Researcher: The target is the microcin J25-processing protein McjB C-terminal domain-containing protein from Novosphingobium.

Target sequence: MALLSRSNADFEPLERHYKTGLLVQSAGIEVPQTCGENNDGVHEVAPVSGNWRQALAFGAAFLKSRRDLKRRTARELLDRRPESLALPTKSVLPREVAARINGTIAQAALIFGTFDRCLPKALALSRLVLAHGYQPTIVFGVTGRPFSAHCWTRVGNVLLAESESRIRNYTPILAT

Starting nanobody, numbered sequentially along the chain: EVQLVESGGGLVQAGGSLRLSCVASGITFSDSIRAWYRQPPGNERDWVATIWDGVTYYADSVKGRFTVSRDNAKNTLYLQMNSLEPEDTATYYCWDALGNIWGQGTLVTVSS

Predicted starting complex, target first:
């Protein structure tokens, strides 16, 4: 498990969005005030068998999000998500649904490879979660030296396609 | 502007079938998320089924009994409802994610 030590790669498109106020760049740049989000109480759910057709749709959405982030800011894409509207979506994700979604992502990885680009992954996962009738939240977090930025997706207190240990050292700075 | 109009609701005996239609007018989006929701009497609107880029998603309560489909040429979303139960009684709404618009709803009543 190799991560880039100064990982613009995890947040590669997010550097382009610095001027939008979503993130500060590494190494002594002003850090936004905390957003009230914390990692307490969030948990992961082990995957079970997912759905191969949904896995293909997720992978395609990931690739589309990567392409879109070359032309648009993260803020533009986040603001245009349907889940940013007041929709009658559920905010509590049953364990069995979370397990199937996680299985679908694991199945997609067999075809599309590991989803190491966290923002395109989060954007695609938001669409998959919405397609299941639930309300996703994308959380952005940072850690110290070396500077690293990461984002992940939760529904309520359930992490999707993400481990508790991986986010433990990140300080949430935005949840949207 | 996109407008959505549901039809096909009515009274049906338990075990019966109905097919709902939702015709969209205005802008058509083949890659939009489109969904069916339902609101049982005295309850909140609840998700039923979604179609996104040709792929379908179902609430556990309707999986195996309901089928969502879309005819892009007619800009129409369908919900085939089989093996209906009294618990399926609700006003059914269609929704388009890109326009964030709802139809007026069509009432389905399943008698025992």
């Amino acid at each position: 498990m190799a991560l880039l030590s100064r990982s613009n790669a995890d947040f590669e498109p997010l550097e382009r969005h610095y001027k939008t106020g979503l993130l500060v760049q590494s190494a002594g740049i002003e850090v936004p005030q905390t957003c009230g989000e914390n990692n307490d109480g969030v948990h992961e759910v082990a995957p079970v068998s997912g759905n191969w057709r949904q896995a293909l749709a997720f992978g395609a959405a990931f690739l589309k999000s990567r392409r879109d982030l070359k032309r648009r800011t993260a803020r533009e894409l986040l603001d245009r998500r349907p889940e940013s509207l007041a929709l009658p979506t559920k905010s509590v994700l049953p364990r069995e649904v979370a397990a199937r979604i996680n299985g679908t992502i694991a199945q997609a990885a067999l075809i599309f490879g590991t989803f190491d680009r966290c923002l395109p992954k989060a954007l695609a996962l938001s669409r998959l979660v919405l397609a299941h009738g639930y309300q996703p939240t994308i959380v952005f977090g940072v850690t110290g030296r070396p500077f690293s930025a990461h984002c992940w997706t939760r529904v309520g207190n359930v992490l999707l396609a993400e481990s508790e240990s991986r986010i433990r050292n990140y300080t949430p700075i935005l949840a949207t | 502007e996109v407008q959505l109009v549901e039809s096909g609701g009515g009274l049906v005996q338990a075990g019966g079938s109905l097919r709902l239609s939702c015709v969209a007018s205005g802008i058509t989006f083949s890659d939009s998320i489109r969904a069916w929701y339902r609101q049982p009497p005295g309850n909140e609107r609840d998700w039923v089924a979604t179609i996104w880029d040709g792929v379908t998603y179902y609430a556990d309560s309707v999986k195996g009994r309901f089928t969502v489909s879309r005819d892009n040429a007619k800009n129409t979303l369908y919900l085939q409802m089989n093996s209906l139960e009294p618990e399926d009684t609700a006003t059914y709404y269609c929704w388009d994610a890109l326009g964030n618009i709802w139809g007026q709803g069509t009432l389905v009543t399943v008698s025992s």

Modeller: Every structure and every effect on binding discussed here is a computed prediction, not a measurement.

Researcher: The first trial makes I33→K + Y57→W, in the nanobody's CDR1 and CDR2. How does it fare?

Modeller: It ranks far lower than the start, and the nanobody docks differently. Y57 originally rests against the target's Q54, L128, A131 and H132, whereas W57 lands on L85 and A86. Binder I33 only grazes target R127 and L130, while K33 hydrogen-bonds to the backbone of P136 and T176, near the like-charged R81. Either swap could drive the move.

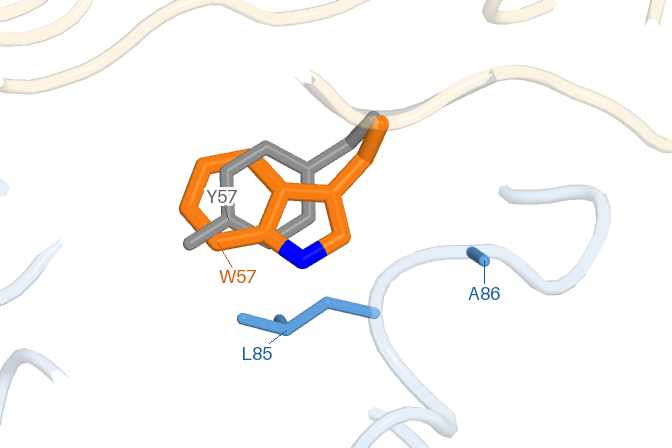
Y57→W by target L85 and A86, with the old binder laid onto the new pose (old side chain gray, new orange, target residues blue). These views use one predicted model apiece and draw its polar contacts as dashes; the text goes by what most predictions agree on, which may be fewer bonds.

Researcher: What about V55→K + Y57→Q, both in CDR2?

Modeller: That ranks far below the start, with no reliable pose. Binder V55 normally leans on target R53 and Q54, so lysine may bring two positive charges together, while glutamine gives up the ring at 57.

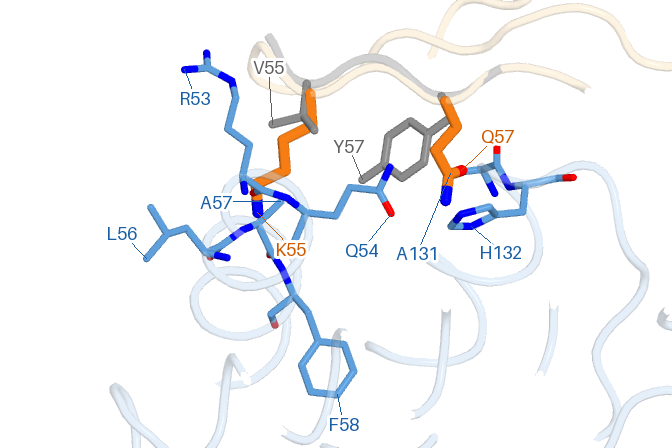
V55→K + Y57→Q laid onto the earlier pose, near target R53, Q54, A131 and H132.

Researcher: And G54→Q in CDR2 + W95→T in CDR3?

Modeller: Far lower than the start. Binder position 54 only brushes target R53, before and after. W95 lies against target L87 and L130, but the small threonine hardly reaches L87. Lost hydrophobic packing is a plausible cause, and a new salt bridge from binder D31 to target R127 does not rescue the design.

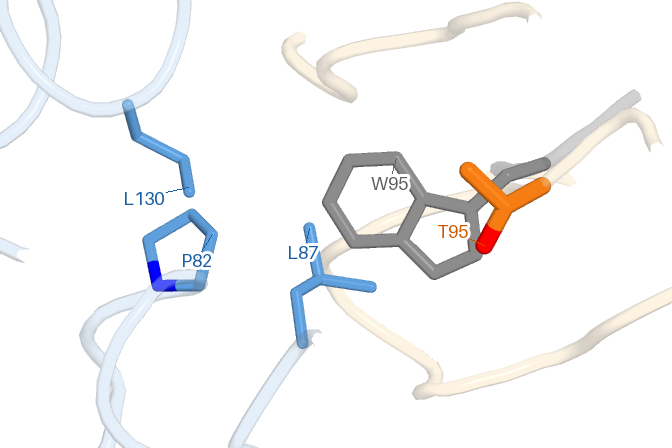
W95→T with target P82, L87 and L130.

Researcher: How does Y57→W + W95→L do?

Modeller: The pair ranks far lower and yields no trustworthy pose. Leucine keeps position 95 hydrophobic, but may be too small to span target L87 and L130. With 57 enlarged at the same time, the blame cannot be divided.

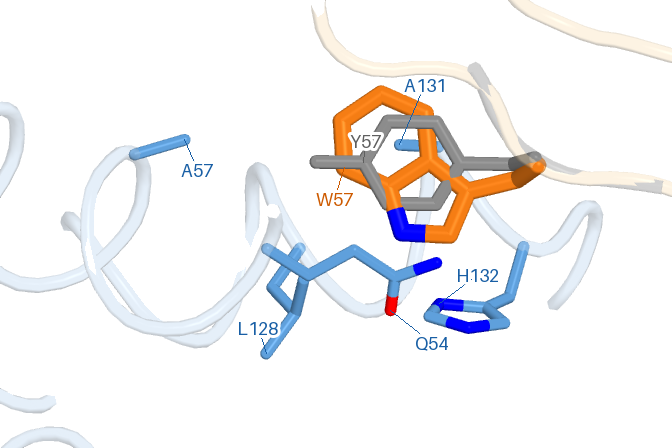
Y57→W laid onto the earlier pose, near target Q54, L128, A131 and H132.

Researcher: What happens with T56→P in CDR2 + G99→N in CDR3?

Modeller: This ranks higher and becomes the current lead. Binder P56 just skims target R53 and Q54, much as threonine skimmed Q54, and position 99 has no lasting contact either way. The gains lie elsewhere: binder W52 now meets target A57 and L128, and I33 settles on L130. Proline may steady CDR2, though neither swap is isolated.

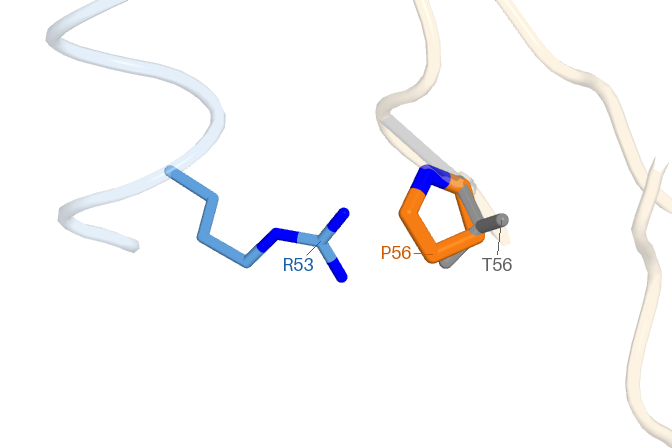
T56→P beside target R53.

Researcher: On that design, what does G54→L + Y57→G do?

Modeller: It ranks far below the current lead, without a dependable pose. In the lead, binder G54 makes a backbone hydrogen bond to target R53, which may need glycine's flexibility. Glycine at 57 also removes the ring that covers target L128 and A131.

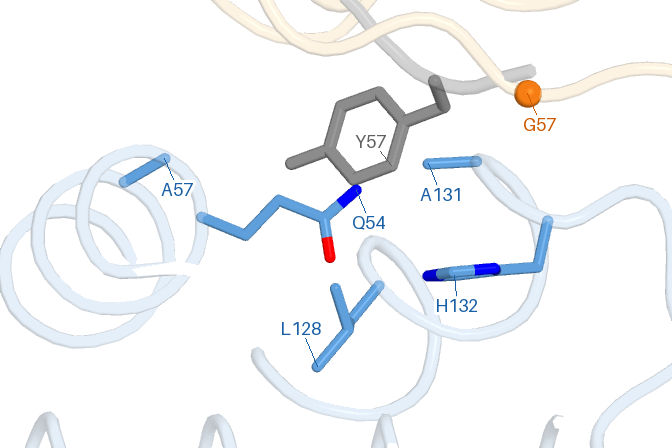
Y57→G with target Q54, A57, L128, A131 and H132.

Researcher: What about V55→I alone?

Modeller: Far lower, for just one extra carbon. Isoleucine touches target R53 and Q54 as valine does, while framework Y37 loses target P88. The fit may be tight, but the contacts do not explain so large a drop.

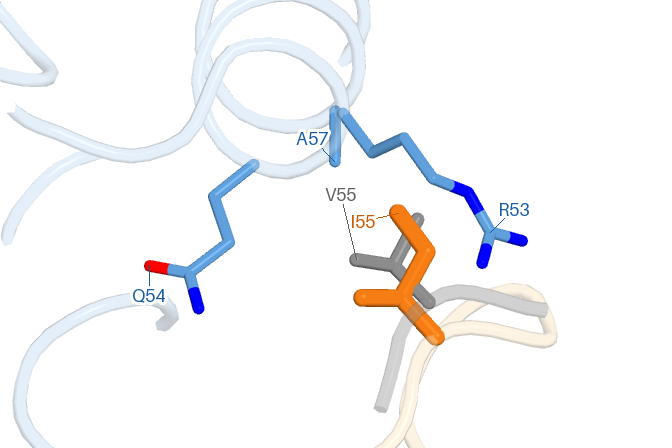
V55→I with target R53, Q54 and A57.

Researcher: And D31→L + I33→L in CDR1?

Modeller: The design ranks far lower and its pose shifts. In the current lead, D31 forms a salt bridge with target K64 and a backbone hydrogen bond to R127; L31 merely grazes Q54. Binder position 33 slides from target L130 to A131. Losing the charge pair probably contributes.

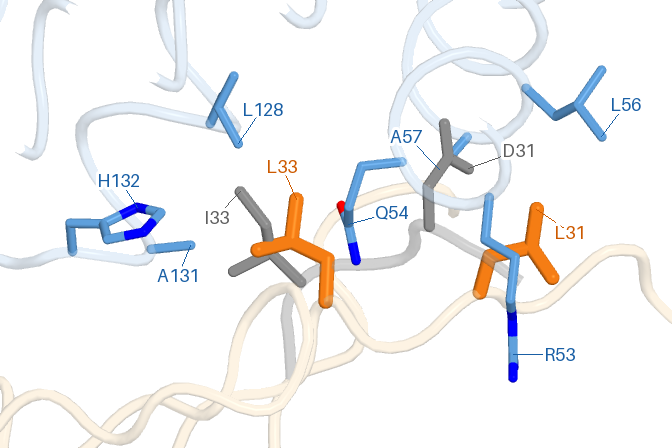
D31→L + I33→L near target Q54, L128 and A131, with the old binder laid onto the new pose.

Researcher: How does W95→F fare?

Modeller: It ranks far lower, and no convincing pose emerges. This swap stands alone, so being aromatic is evidently not enough here. Target L87 and L130 seem to need tryptophan's broad double ring, which also fits the threonine and leucine results.

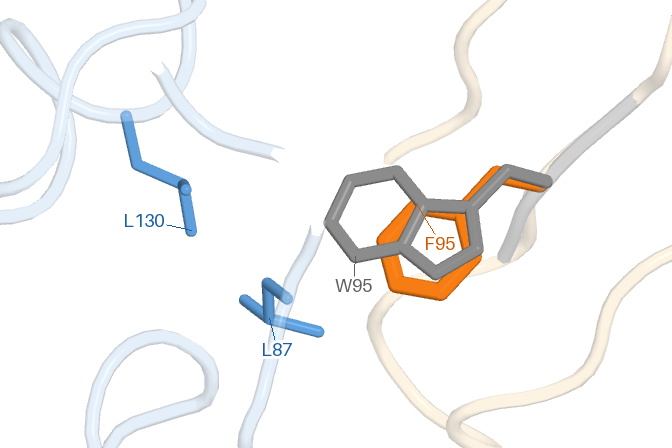
W95→F laid onto the earlier pose, near target L87 and L130.

Researcher: What does Y57→R give?

Modeller: A far lower rank, with the placement left uncertain. Tyrosine lays a flat ring on the helical patch of target Q54, L128, A131 and H132. A long, charged arginine probably suits that partly nonpolar surface poorly.

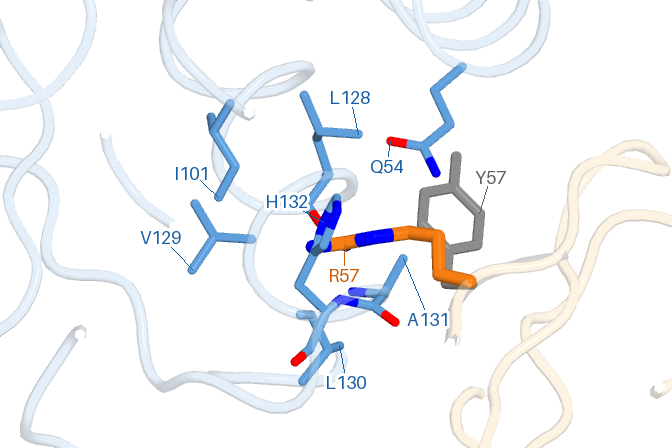
Y57→R laid onto the earlier pose, near target Q54, L128, A131 and H132.

Researcher: And V55→T + Y57→P?

Modeller: These rank far lower, in a different pose. Binder T55 keeps no steady contact, and P57 leaves tyrosine's patch to brush target P88. Threonine adds polarity, while proline removes the aromatic ring and constrains the backbone, so either could unseat CDR2.

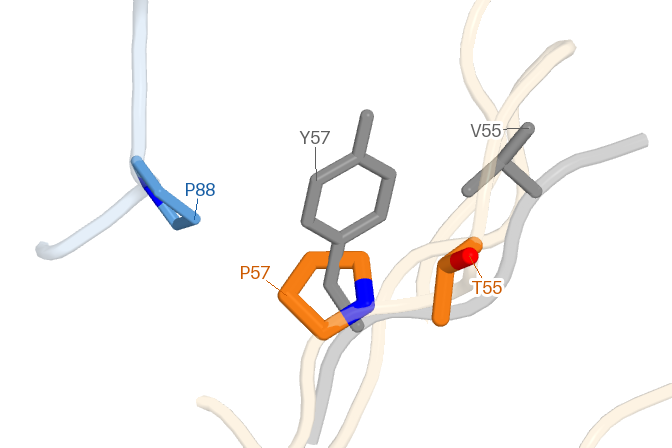
V55→T + Y57→P near target P88, with the old binder laid onto the new pose.

Researcher: What about P56→M?

Modeller: It ranks lower than the current lead. Proline lightly touches target R53 and Q54, and methionine only Q54. With so little contact involved, I infer that proline's value lies in shaping the loop.

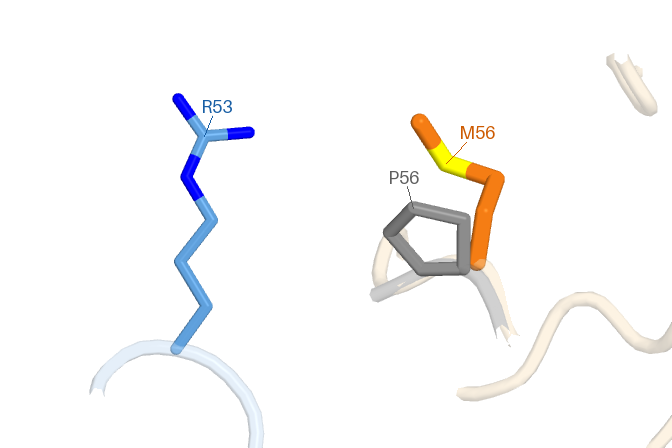
P56→M beside target R53.

Researcher: How does Y57→F do?

Modeller: It ranks higher and takes over as the current lead. The ring keeps target Q54, L128, A131 and H132, although binder I33 loses its packing with target L130, and W52 with A131. No new contact explains the gain. Perhaps shedding the hydroxyl spares the cost of burying a polar group.

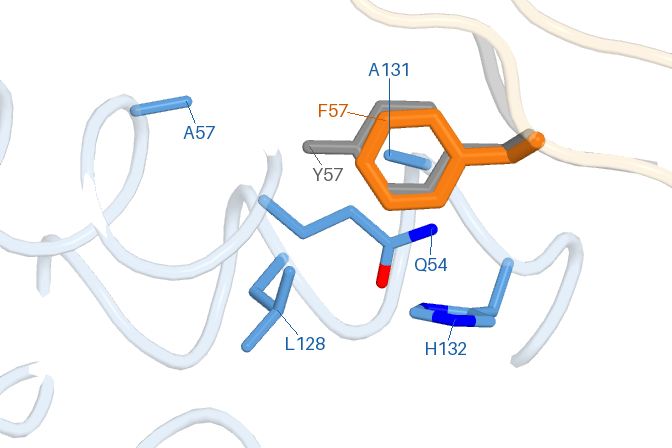
Y57→F with target Q54, A57, L128, A131 and H132.

Researcher: From there, what about P56→L + N100→S, the latter in CDR3?

Modeller: That ranks lower. Binder S100 rests on target L85 just as asparagine does, and L56 only skims Q54. Binder I33 regains target L130, but G54 loses its backbone hydrogen bond to R53. This fits a structural role for proline, though serine may share the cost.

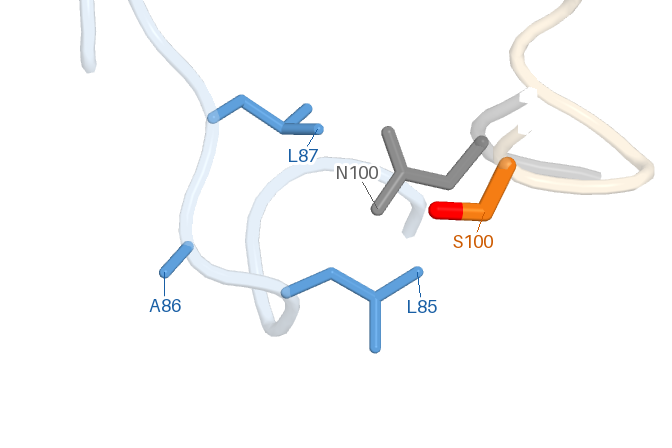
N100→S with target L85, A86 and L87.

Researcher: And F57→L?

Modeller: Far lower, with a shifted pose. Of the ring's target partners, leucine holds only H132. Binder W52 also loses target A61, and the G54 hydrogen bond to R53 goes. Hydrophobicity alone seems insufficient without the flat ring to seat CDR2.

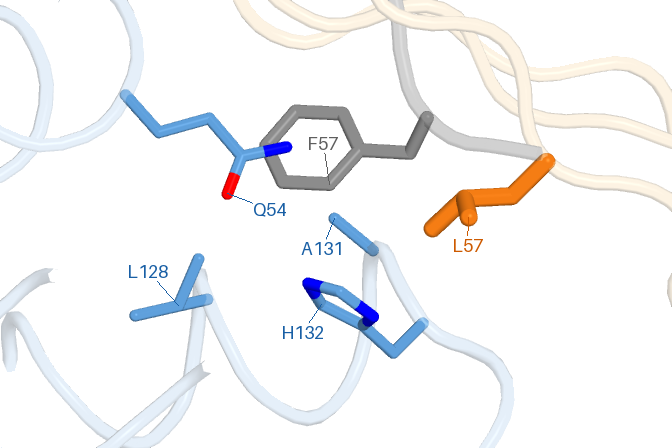
F57→L with target Q54, L128, A131 and H132.

Researcher: What does F57→W do?

Modeller: It ranks far below the current lead. Tryptophan keeps phenylalanine's partners and even adds hydrogen bonds to target Q54 and H132, so the contacts do not account for the fall. The larger ring may strain the fit.

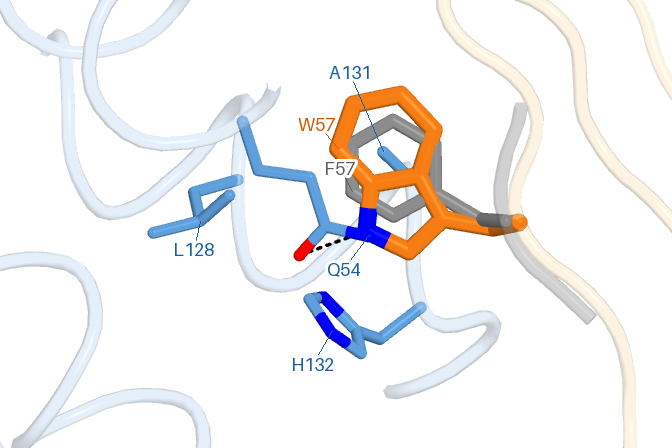
F57→W with target Q54, L128, A131 and H132.

Researcher: How about I33→K + F57→I?

Modeller: The rank is far lower, and the nanobody sits differently. Binder I57 abandons the helical patch for target E83. Position 33 leaves target R127, and its lysine hydrogen-bonds to the backbone of P136 and T176, as in the first trial. That recurrence suggests lysine favors the other pose, but both designs also change 57.

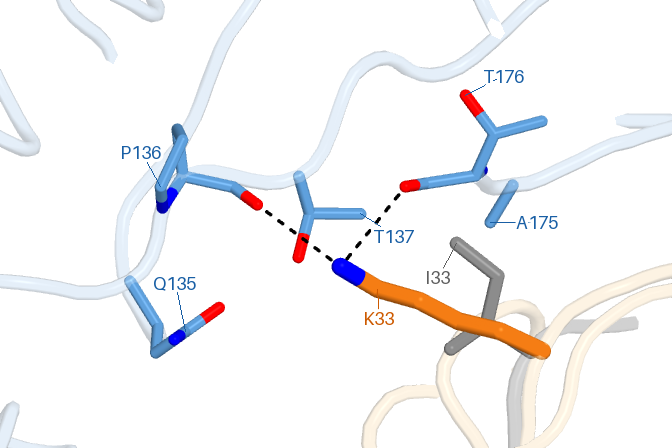
I33→K near target P136, T137, A175 and T176, with the old binder laid onto the new pose.

Researcher: What happens with T50→S + D53→L, both in CDR2?

Modeller: This ranks higher and becomes the current lead. Serine keeps threonine's packing and hydrogen bond to the backbone of target A131. Binder D53 has no stable partner, whereas L53 lies against target A57, a suitably nonpolar neighbor. Binder D31 regains its salt bridge with target K64, and I33 picks up L130 and A131. The added hydrophobic contact may help, but the swaps are not separated.

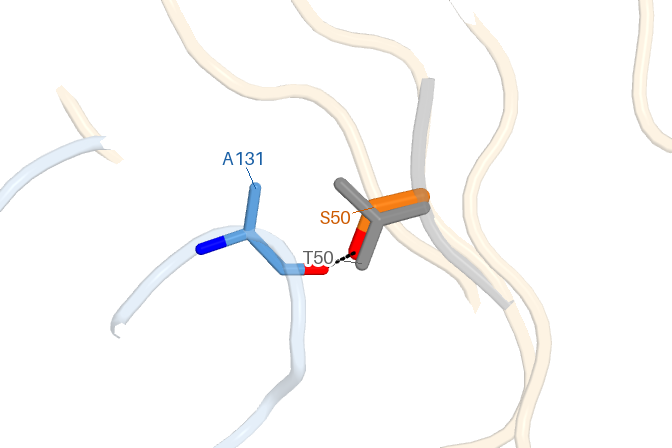
T50→S beside target A131.

Researcher: Which design is best overall?

Modeller: That one, carrying T50→S + D53→L + T56→P + Y57→F + G99→N. It ranks far higher than the start, with a confidently predicted interface.

Its sequence: EVQLVESGGGLVQAGGSLRLSCVASGITFSDSIRAWYRQPPGNERDWVASIWLGVPFYADSVKGRFTVSRDNAKNTLYLQMNSLEPEDTATYYCWDALNNIWGQGTLVTVSS

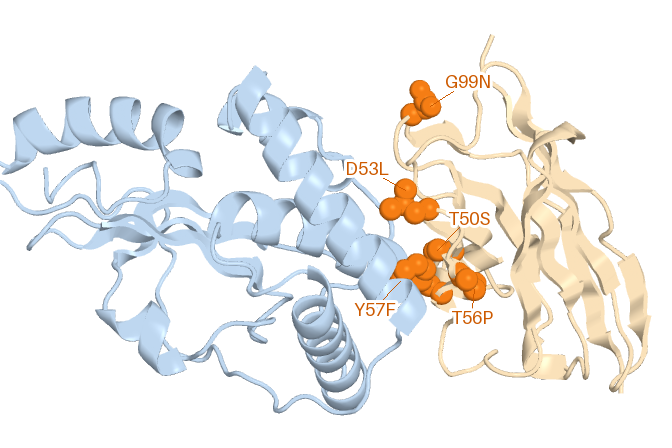
The final complex, target pale blue and binder pale orange, with side chains that differ from the start as orange spheres.

Researcher: So what does this target want from a binder?

Modeller: The predictions favor nonpolar side chains on its helices. At binder position 57, phenylalanine fits best against target Q54, L128, A131 and H132, followed by tyrosine. Binder W95 covers target L87 and L130, while W52 and I33 pack around R127 and A131. In CDR2, the favored design has a small hydroxyl side chain at 50 for the target A131 backbone, leucine at 53, glycine at 54, valine at 55 and proline at 56, though 50, 53 and 54 are never changed alone.

Around that core, binder D31, D46 and D60 pair with target K64, K90 and R100, and framework Y37, R45 and W102 rest on target P88. Of these, only D31 is varied.

The predictions argue against shrinking 95, enlarging 55, replacing proline 56, or putting tryptophan or a nonaromatic residue at 57. Lysine at 33 or 55 is also suspect, though it appears only in paired swaps.